# Designing an Antibody for a Mixed Strand-and-Helix Surface

The target is a DUF2694 family protein from Mycobacteriaceae, and the site considered here poses a mixed chemical problem. A strand offers backbone groups that seek hydrogen bonds, while nearby helices present greasy side chains interspersed with polar and acidic ones. A binder must cover the greasy parts without stranding the polar ones. The structures and effects described below are plausible but untested predictions from a structural model.

Target: MTEAHRAVHPSGTILWQSGRGGLMEAMQVTEGAFTQFADAEELAEAIQLTADVSFLKAAMQVRAELLSGHTPPSSKMATRDDLAEAERKLRNHGRSN

Starting design, an antibody Fv: VH: QVQLVQSGAEVKKPGSSVKVSCKASGGSLSILGASWVRQAPGQGLEWMGWILPVLGRTNYAQKFQGRVIITADESSNTAYMELNSLKSEDTAVYYCAKRSRSYDDESFLSASLGFDIWGQGTMVTVSS VL: DIVLTQTPLSLPVSLGDQASISCRSSQSVDENDFISGLHWYLQKPGQSPKLLIYKISNRASGVPDRFSGSGSGTDFTLKISRVEAEDLGVYFCSQSQGGFRQTFGAGTKLELK

Co-folded model of the target and the binder:
Amino acid sequence: MTEAHRAVHPSGTILWQSGRGGLMEAMQVTEGAFTQFADAEELAEAIQLTADVSFLKAAMQVRAELLSGHTPPSSKMATRDDLAEAERKLRNHGRSN
Amino acid sequence: QVQLVQSGAEVKKPGSSVKVSCKASGGSLSILGASWVRQAPGQGLEWMGWILPVLGRTNYAQKFQGRVIITADESSNTAYMELNSLKSEDTAVYYCAKRSRSYDDESFLSASLGFDIWGQGTMVTVSS
Amino acid sequence: DIVLTQTPLSLPVSLGDQASISCRSSQSVDENDFISGLHWYLQKPGQSPKLLIYKISNRASGVPDRFSGSGSGTDFTLKISRVEAEDLGVYFCSQSQGGFRQTFGAGTKLELK
């Protein structure tokens, strides 16, 4: 069973789902998103931040599988610190005004 | 509501390239983007690829990988499909297509829905 | 790789007839609404395709109720209860996958006898 790696914007109006390896499976945007954000640039940023967290969750699954199979992850592969930073950015984006 | 208007017909020689434009009005291409679908004369529909302009991400059908480049210009709300190394079998009508926004009972847009908005099509003829 | 098989490839009718078009998929339609779906399009001569039915049985905006879609798993059907002249053309089924990927059937030409 392929695990789904989902992120939701704090506003509840944006969802991104990635499959194994970070391939986009689904994106959802509610009607509320078009009034939640001040302009198109803020909405685009909200989508980008949500997608980043979803992708990094998928990357952490691959990283964990490599480690359990005794294959060291590449030094270029994302780390749990990268995910934590992306999660912080997404969380703080929902705290504007 | 949303309309997709494509560039005009083109006649090309084998080995050359074509770049077809698709301008959206009445709605943004940034979210959900656009797909490109072609139809050879008397033939069925063939999905070529898709772009999500807000992230600059593309997916291409394997058949066209390495020959197709799909781009977008957000400032002009226009998507482009470039097909390189043209062959006679690339003679077709090329469509851009997308899903409209804000549709279900939860007001969600899903990437898995069909295409309800299509451009008028662009005939590309490849002949010597 | 999904393969959609439509039958028949040509369907001669008289106006007022009932018509039925089959689409069979090599891969079951996932019941997860966010990943996959099966759709029907009509393309009239010289026109772009027009979405008729999305996600098996939902009529697109402006589509008359004489069109209905049904099916599950790998077997799907489009029905027209009473064919009108404006219904003539080529019908395509299509199956969506994640990432906006689409596969189309070869088409069924609905034409007058």
């Amino acid at each position: 069973m392929t695990e789904a790696h989902r992120a939701v914007h704090p506003s509840g109006t944006i969802l991104w789902q990635s499959g194994r390896g970070g391939l986009m499976e689904a994106m959802q945007v509610t009607e509320g998103a078009f009034t939640q954000f001040a302009d198109a640039e803020e909405l685009a940023e909200a989508i980008q931040l949500t997608a980043d967290v979803s992708f990094l969750k998928a990357a952490m699954q691959v990283r964990a599988e490599l480690l359990s199979g005794h294959t060291p992850p590449s030094s270029k592969m994302a780390t749990r610190d990268d995910l934590a930073e992306a999660e912080r950015k997404l969380r703080n984006h929902g705290r504007s005004n | 509501q949303v309309q997709l208007v494509q560039s005009g017909a083109e006649v090309k020689k084998p080995g050359s390239s074509v770049k077809v434009s698709c301008k959206a009005s009445g709605g943004s291409l940034s979210i959900l983007g656009a797909s490109w679908v072609r139809q050879a004369p008397g033939q069925g529909l063939e999905w070529m690829g898709w772009i999500l302009p807000v992230l600059g991400r593309t997916n291409y059908a394997q058949k066209f990988q390495g020959r197709v480049i799909i781009t977008a210009d957000e400032s002009s709300n226009t998507a482009y499909m470039e097909l390189n190394s043209l062959k006679s079998e690339d003679t077709a009508v090329y469509y851009c297509a997308k899903r409209s926004r804000s549709y279900d009972d939860e007001s969600f847009l899903s990437a898995s829905l069909g295409f309800d908005i299509w451009g008028q099509g662009t005939m590309v003829t490849v002949s010597s | 790789d999904i393969v959609l098989t439509q039958t028949p490839l040509s369907l001669p009718v008289s106006l007022g007839d009932q018509a039925s078009i089959s689409c069979r998929s090599s891969q079951s339609v996932d019941e997860n609404d966010f990943i996959s779906g099966l759709h029907w399009y009509l393309q009239k001569p010289g026109q772009s395709p027009k979405l008729l039915i999305y996600k098996i049985s939902n009529r697109a905006s402006g589509v008359p109720d004489r069109f209905s879609g049904s099916g599950s798993g790998t077997d799907f059907t489009l029905k027209i209860s009473r064919v009108e002249a404006e219904d003539l053309g080529v019908y395509f089924c299509s199956q969506s996958q994640g990432g906006f990927r689409q596969t189309f059937g070869a088409g069924t030409k609905l034409e007058l006898k």

Residues are numbered sequentially along each chain. In the starting model, heavy-chain I31 (CDR-H1) packed on target L43 and I47. In CDR-H2, W50 met target M24, L52 met W16 and M27, V54 met A44, and L55 met W16 and Q48. In CDR-H3, the backbones of S107 and L109 hydrogen-bonded to those of target E31 and V29, while F108 lay on Q28 and T30. The light chain added F34 (CDR-L1) on target Q28 and F100 (CDR-L3) on M24. Each variant below is compared with the running best.

## 1. Heavy-chain L55->G, R99->P, L109->Y and A111->T

Together, these four edits made the design more likely to bind, by the model, and it became the running best. In CDR-H2, G55 gave up L55's packing on target W16 and kept only a faint touch on Q48. In CDR-H3, position 99 had no steady contact before or after. Y109 kept the backbone bond to V29 and added packing on M27. A111 had merely grazed M27, whereas T111 packed on M24, A26 and M27, and hydrogen-bonded to M27's backbone through both its own backbone and its side chain. The gain may reflect threonine's ability to pack and hydrogen-bond at once, but the binder also shifted, and no single edit can be credited.

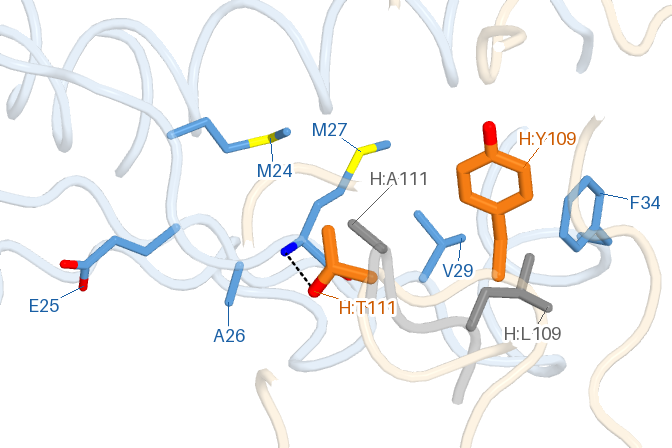
Heavy-chain A111->T and L109->Y near target M24, M27 and V29, with old side chains gray, new ones orange and target residues blue. Dashes in these pictures mark polar contacts in a single prediction; the text goes by what most predictions agree on, which may be fewer bonds.

## 2. Heavy-chain W50->L and S110->Y, light-chain F34->H and I35->R

This variant came out far behind in the prediction, so the running best stood. W50 had packed on target M24, S110 on Q28, and light-chain F34 on R6, L15, A26 and Q28; light-chain I35 only grazed Q17, E25 and A26. With the edits in place, the model could not settle on a placement for the binder. Putting more polar side chains at both CDR-L1 positions may have contributed, though the four effects cannot be separated.

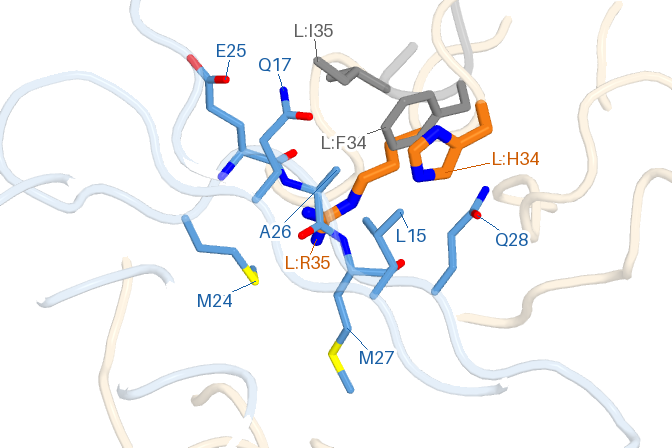
Light-chain F34->H and I35->R, laid onto the earlier design's pose, near target L15, A26 and Q28.

## 3. Heavy-chain T111->A

The predicted effect was strongly negative, and the edit was not kept. T111, in CDR-H3, had packed on target M24, A26 and M27 and held M27's backbone by two hydrogen bonds. With A111, the modelled complex lost its defined arrangement. Alanine has no hydroxyl, so it cannot make the side-chain hydrogen bond, a likely part of the loss. Here the edit stood alone, so the result speaks directly for threonine in this design.

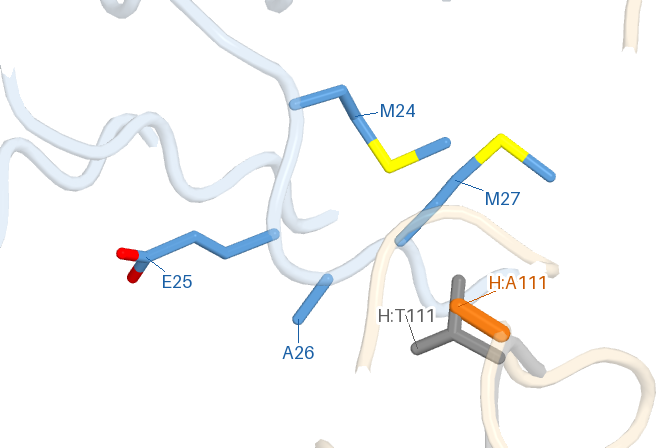
Heavy-chain T111->A beside target M24, A26 and M27.

## 4. Heavy-chain R101->V and S107->N, light-chain F34->E and F100->N

The modelled interface deteriorated badly, and the running best was unchanged. The two heavy-chain residues, both in CDR-H3, had made only faint contacts: R101 with target E31, and S107 with Q28 and T30. The light-chain pair did more, F34 packing on R6, L15, A26 and Q28, and F100 on M24 and M27. No dependable pose emerged for the variant. Replacing two aromatic rings with a charged and a polar side chain probably suited the greasy parts of this patch poorly, but the edits were not tested apart.

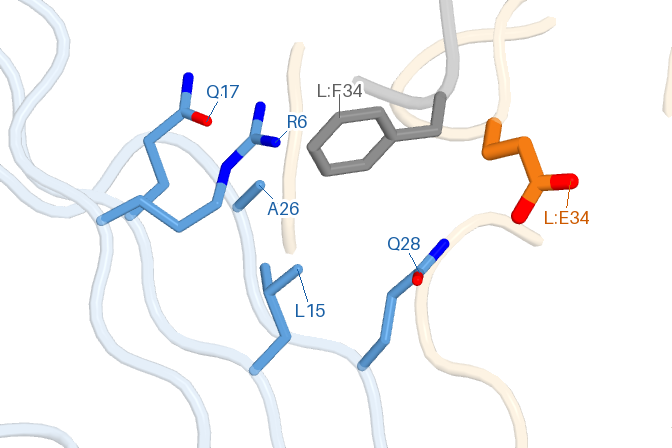
Light-chain F34->E, laid onto the earlier design's pose, near target R6, L15, A26 and Q28.

## 5. Heavy-chain V54->Q

This single edit in CDR-H2 brought a large predicted loss and was dropped. Yet Q54 packed on the same target residues as V54 had, A44 and Q48. Elsewhere, I31 exchanged A40 and A44 for F34, Y109 left M27, L32 reached M27, and R101 formed a salt bridge with E31. These contacts do not explain so large a drop.

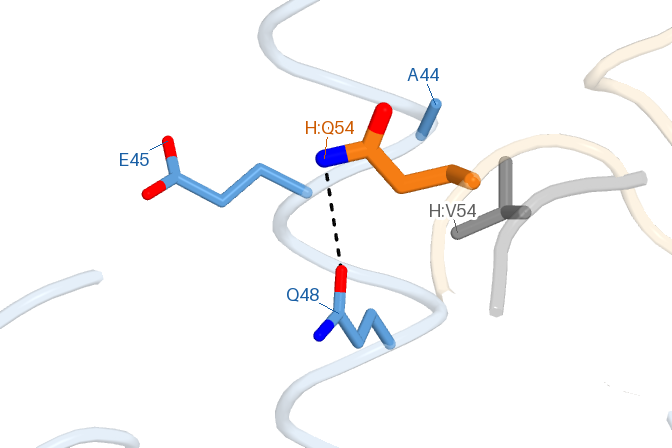
Heavy-chain V54->Q beside target A44, E45 and Q48.

## 6. Heavy-chain R101->M

The prediction barely moved, and the running best kept R101. In CDR-H3, the arginine had only brushed target E31, while M101 packed on F34. An uncharged, greasy side chain finding a greasy partner may have balanced the loss of a weak contact with an acid.

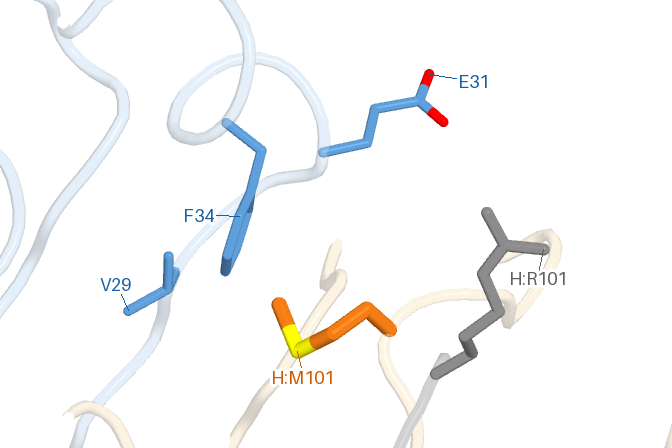
Heavy-chain R101->M near target V29, E31 and F34.

## 7. Heavy-chain V54->R

Here came a large predicted gain, and R54 was carried forward. V54 had packed on target A44 and Q48; R54 kept both, added E45, and formed a salt bridge with E41. Arginine's positive charge and long reach plausibly suit an acidic residue beside a small greasy one. Neighbouring contacts changed too: I31 packed on I47, R57 on F55, and N59 hydrogen-bonded to M24's backbone, while Y109 left M27.

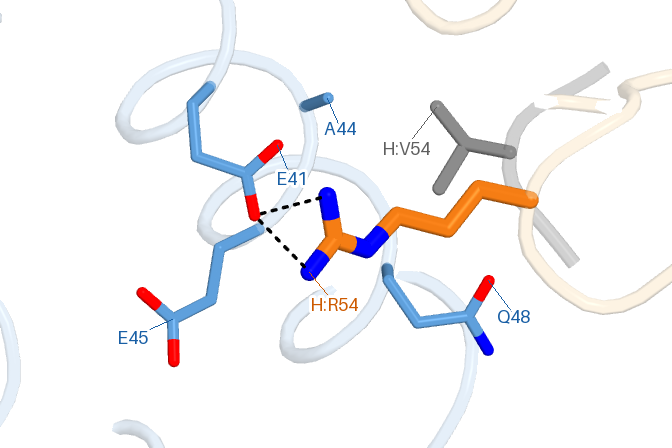
Heavy-chain V54->R with target E41, A44, E45 and Q48.

## 8. Light-chain I35->S

The variant was far less likely to bind, by the model, and the running best remained. I35, in CDR-L1, had made only light contact with target Q17, E25 and A26, yet with S35 the binder no longer had a trustworthy placement. Serine is smaller and more polar than isoleucine, which may leave A26 poorly covered, though such faint contacts explain little of so large a change.

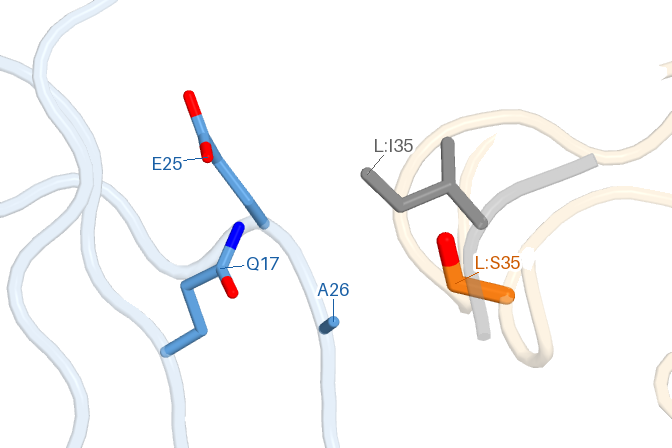
Light-chain I35->S, laid onto the earlier design's pose, near target Q17, E25 and A26.

## 9. Heavy-chain N59->Y

This edit in CDR-H2 came out behind in the prediction and was set aside. The side chain of N59 had hydrogen-bonded to the backbone of target M24. Y59 instead packed on L23 and M24, while T111 lost its packing on M24. The larger aromatic ring gained greasy contact, but this probably did not repay the lost hydrogen bond.

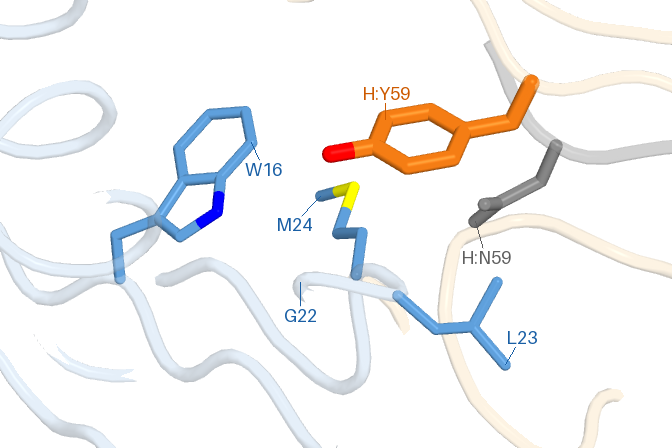
Heavy-chain N59->Y near target W16, L23 and M24.

## 10. Light-chain G99->N

A large predicted loss followed, and G99 was retained. This CDR-L3 glycine had joined its backbone to that of target E25. In the variant that bond was gone, and N99 packed on M24. Heavy-chain N59 also lost its bond to M24's backbone, and light-chain F34 lost L15. Asparagine may simply be too bulky and polar for a spot beside methionine.

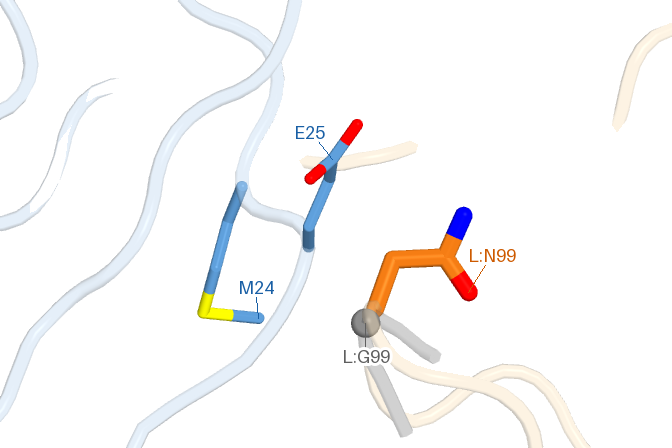
Light-chain G99->N beside target M24 and E25.

## 11. Heavy-chain F108->L

The modelled interface deteriorated, and F108 stayed in the running best. In CDR-H3, F108 had packed on target Q28 and T30, and L108 kept only T30. Leucine's smaller side chain covers less surface, which may account for some of the loss.

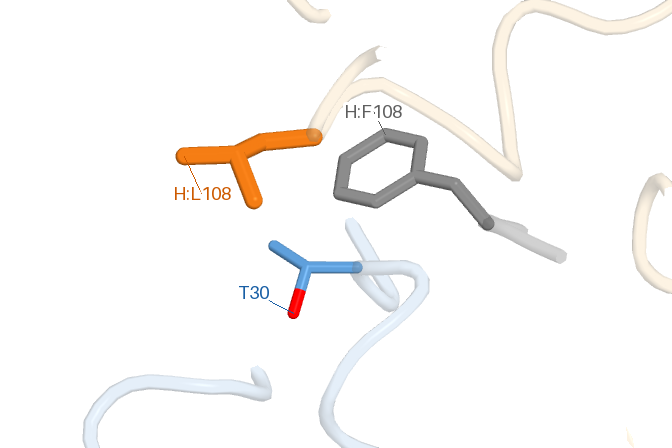
Heavy-chain F108->L near target T30, with the old binder laid onto the new pose.

## 12. Light-chain F100->Y

The predicted effect was negative and large, so the edit went no further. F100, in CDR-L3, had packed on target M24 and M27. Tyrosine keeps the aromatic ring but adds a hydroxyl, and the model then found no reliable pose. A polar group close to two methionines is a possible cause.

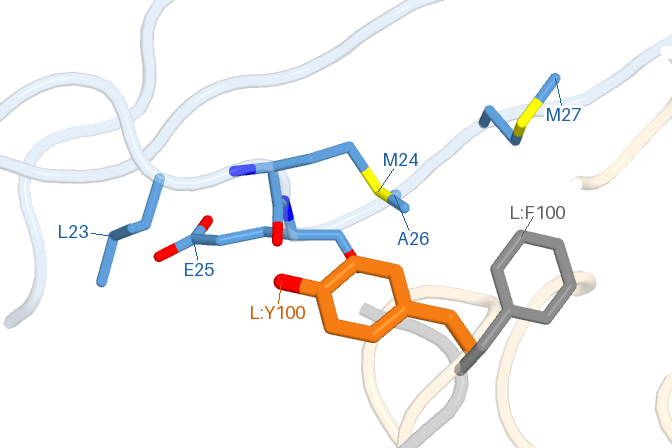
Light-chain F100->Y, laid onto the earlier design's pose, near target M24, A26 and M27.

## 13. Heavy-chain S30->M, R54->K, R57->T and N59->V

This set fell far behind the running best in the prediction, and none of it was kept. In CDR-H1, S30 had grazed target A44 and I47, while M30 held no steady contact. In CDR-H2, K54 kept A44 but lost the salt bridge to E41 and the packing on E45 and Q48. R57 had packed on W16, A51 and F55 and paired with D52; T57 only grazed Q48. V59 could not replace N59's hydrogen bond to M24's backbone. Losing two salt bridges is a likely contributor, although the edits were not separated.

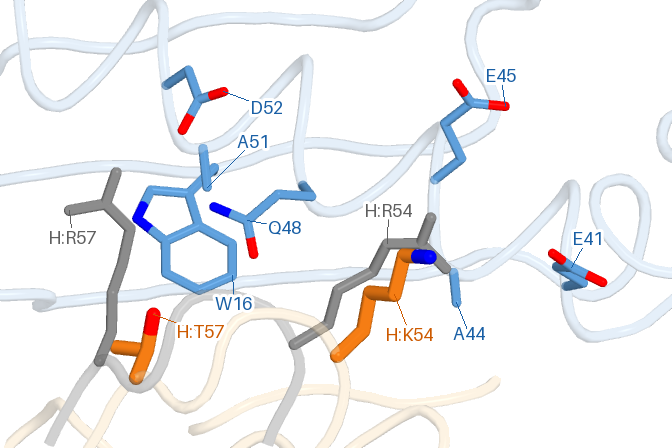
Heavy-chain R54->K and R57->T with target W16, E41, A44, Q48 and D52.

## 14. Heavy-chain F108->I

The variant came out ahead in the prediction, and I108 joined the running best. F108 had packed on target Q28 and T30, while I108 kept Q28 alone. Isoleucine is smaller than phenylalanine, yet so was leucine, which fared worse here. The contacts do not settle why the two differ.

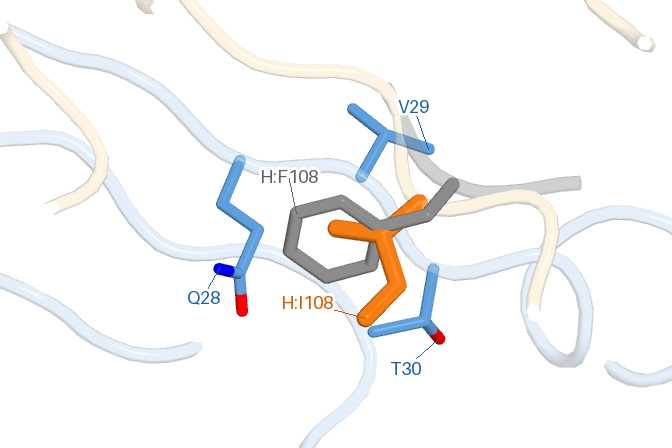
Heavy-chain F108->I near target Q28, V29 and T30.

## 15. Heavy-chain L52->H

Binding became far less likely, by the model, and L52 was kept. This CDR-H2 leucine had packed on target W16; with H52, the binder's position could no longer be modelled with confidence. Histidine is more polar than leucine and may be a poorer partner for tryptophan's broad greasy face.

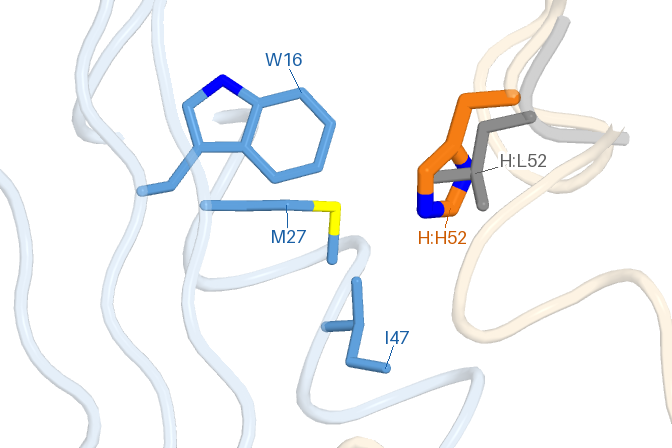
Heavy-chain L52->H, laid onto the earlier design's pose, near target W16, M27 and I47.

## 16. Heavy-chain S107->Y

A predicted loss left the running best in place. In CDR-H3, S107 had hydrogen-bonded through its backbone to the backbone of target E31. Y107 lost that bond and made only passing contact with V29 and T30. The much larger side chain may have kept the backbone from its former position.

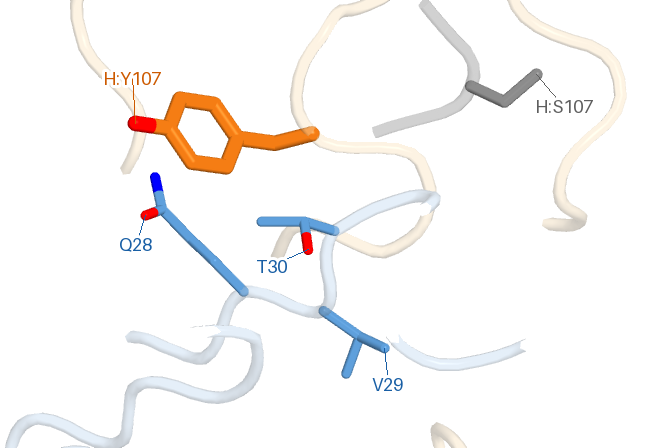
Heavy-chain S107->Y near target Q28, V29 and T30, with the old binder laid onto the new pose.

## 17. Light-chain G99->N, with heavy-chain I108 present

The edit from variant 10, now made on the newer running best, again brought a large predicted loss and was rejected. This time N99 kept the backbone bond to target E25 while packing on M24, so losing that bond cannot be the whole explanation. Heavy-chain W50 lost W16, N59 lost its bond to M24's backbone, and light-chain I35 lost A26. Asparagine's added size and polarity remain a plausible cause in both backgrounds.

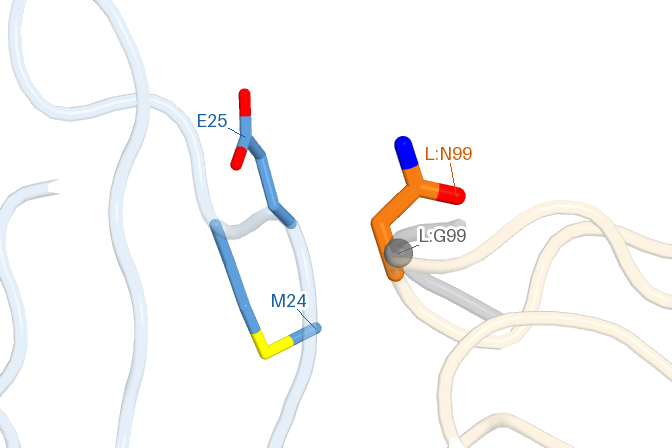
Light-chain G99->N beside target M24 and E25, in the design carrying heavy-chain I108.

## The overall best design

The overall best was the design from variant 14, which carries heavy-chain R54, G55, P99, I108, Y109 and T111. By the model, it is far more likely to bind than the starting design.

Final design: VH: QVQLVQSGAEVKKPGSSVKVSCKASGGSLSILGASWVRQAPGQGLEWMGWILPRGGRTNYAQKFQGRVIITADESSNTAYMELNSLKSEDTAVYYCAKPSRSYDDESIYSTSLGFDIWGQGTMVTVSS VL: DIVLTQTPLSLPVSLGDQASISCRSSQSVDENDFISGLHWYLQKPGQSPKLLIYKISNRASGVPDRFSGSGSGTDFTLKISRVEAEDLGVYFCSQSQGGFRQTFGAGTKLELK

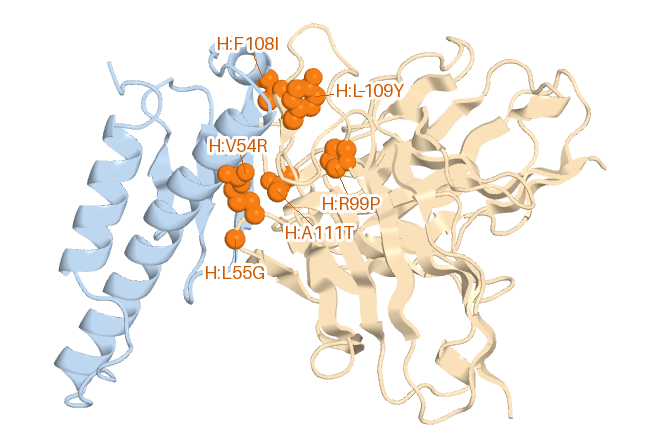
The whole final complex, with the target pale blue, the binder pale orange and the side chains that differ from the start shown as orange spheres.

## What this target wants from a binder

The predictions favor a positively charged reach toward the helices. At heavy-chain 54, arginine pairs with target E41 and came out ahead of valine, while glutamine fell behind valine. Lysine failed only as part of a set. Heavy-chain R57, placed to pair with D52 and cover W16, A51 and F55, looks worth keeping, but it too was changed only within a set.

Along the strand, they favor small or hydrogen-bonding residues that respect the backbone: heavy-chain T111 at M27, N59 at M24 and S107 at E31. Alanine at 111 and tyrosine at 59 or 107 each lowered the prediction alone. Heavy-chain 108 favors isoleucine over phenylalanine, and phenylalanine over leucine, for reasons the contacts leave open. Position 101 tolerated methionine. Y109 arrived with other edits, so its own value is unknown.

The greasy surface calls for greasy partners: heavy-chain L52 on W16, and light-chain I35 and F100 around A26, M24 and M27. Polar replacements there are best avoided; even tyrosine at light-chain 100 was costly. Heavy-chain W50 and light-chain F34 probably belong to this group, though they were changed only in sets. Light-chain 99 should stay glycine, since asparagine fared badly in both backgrounds.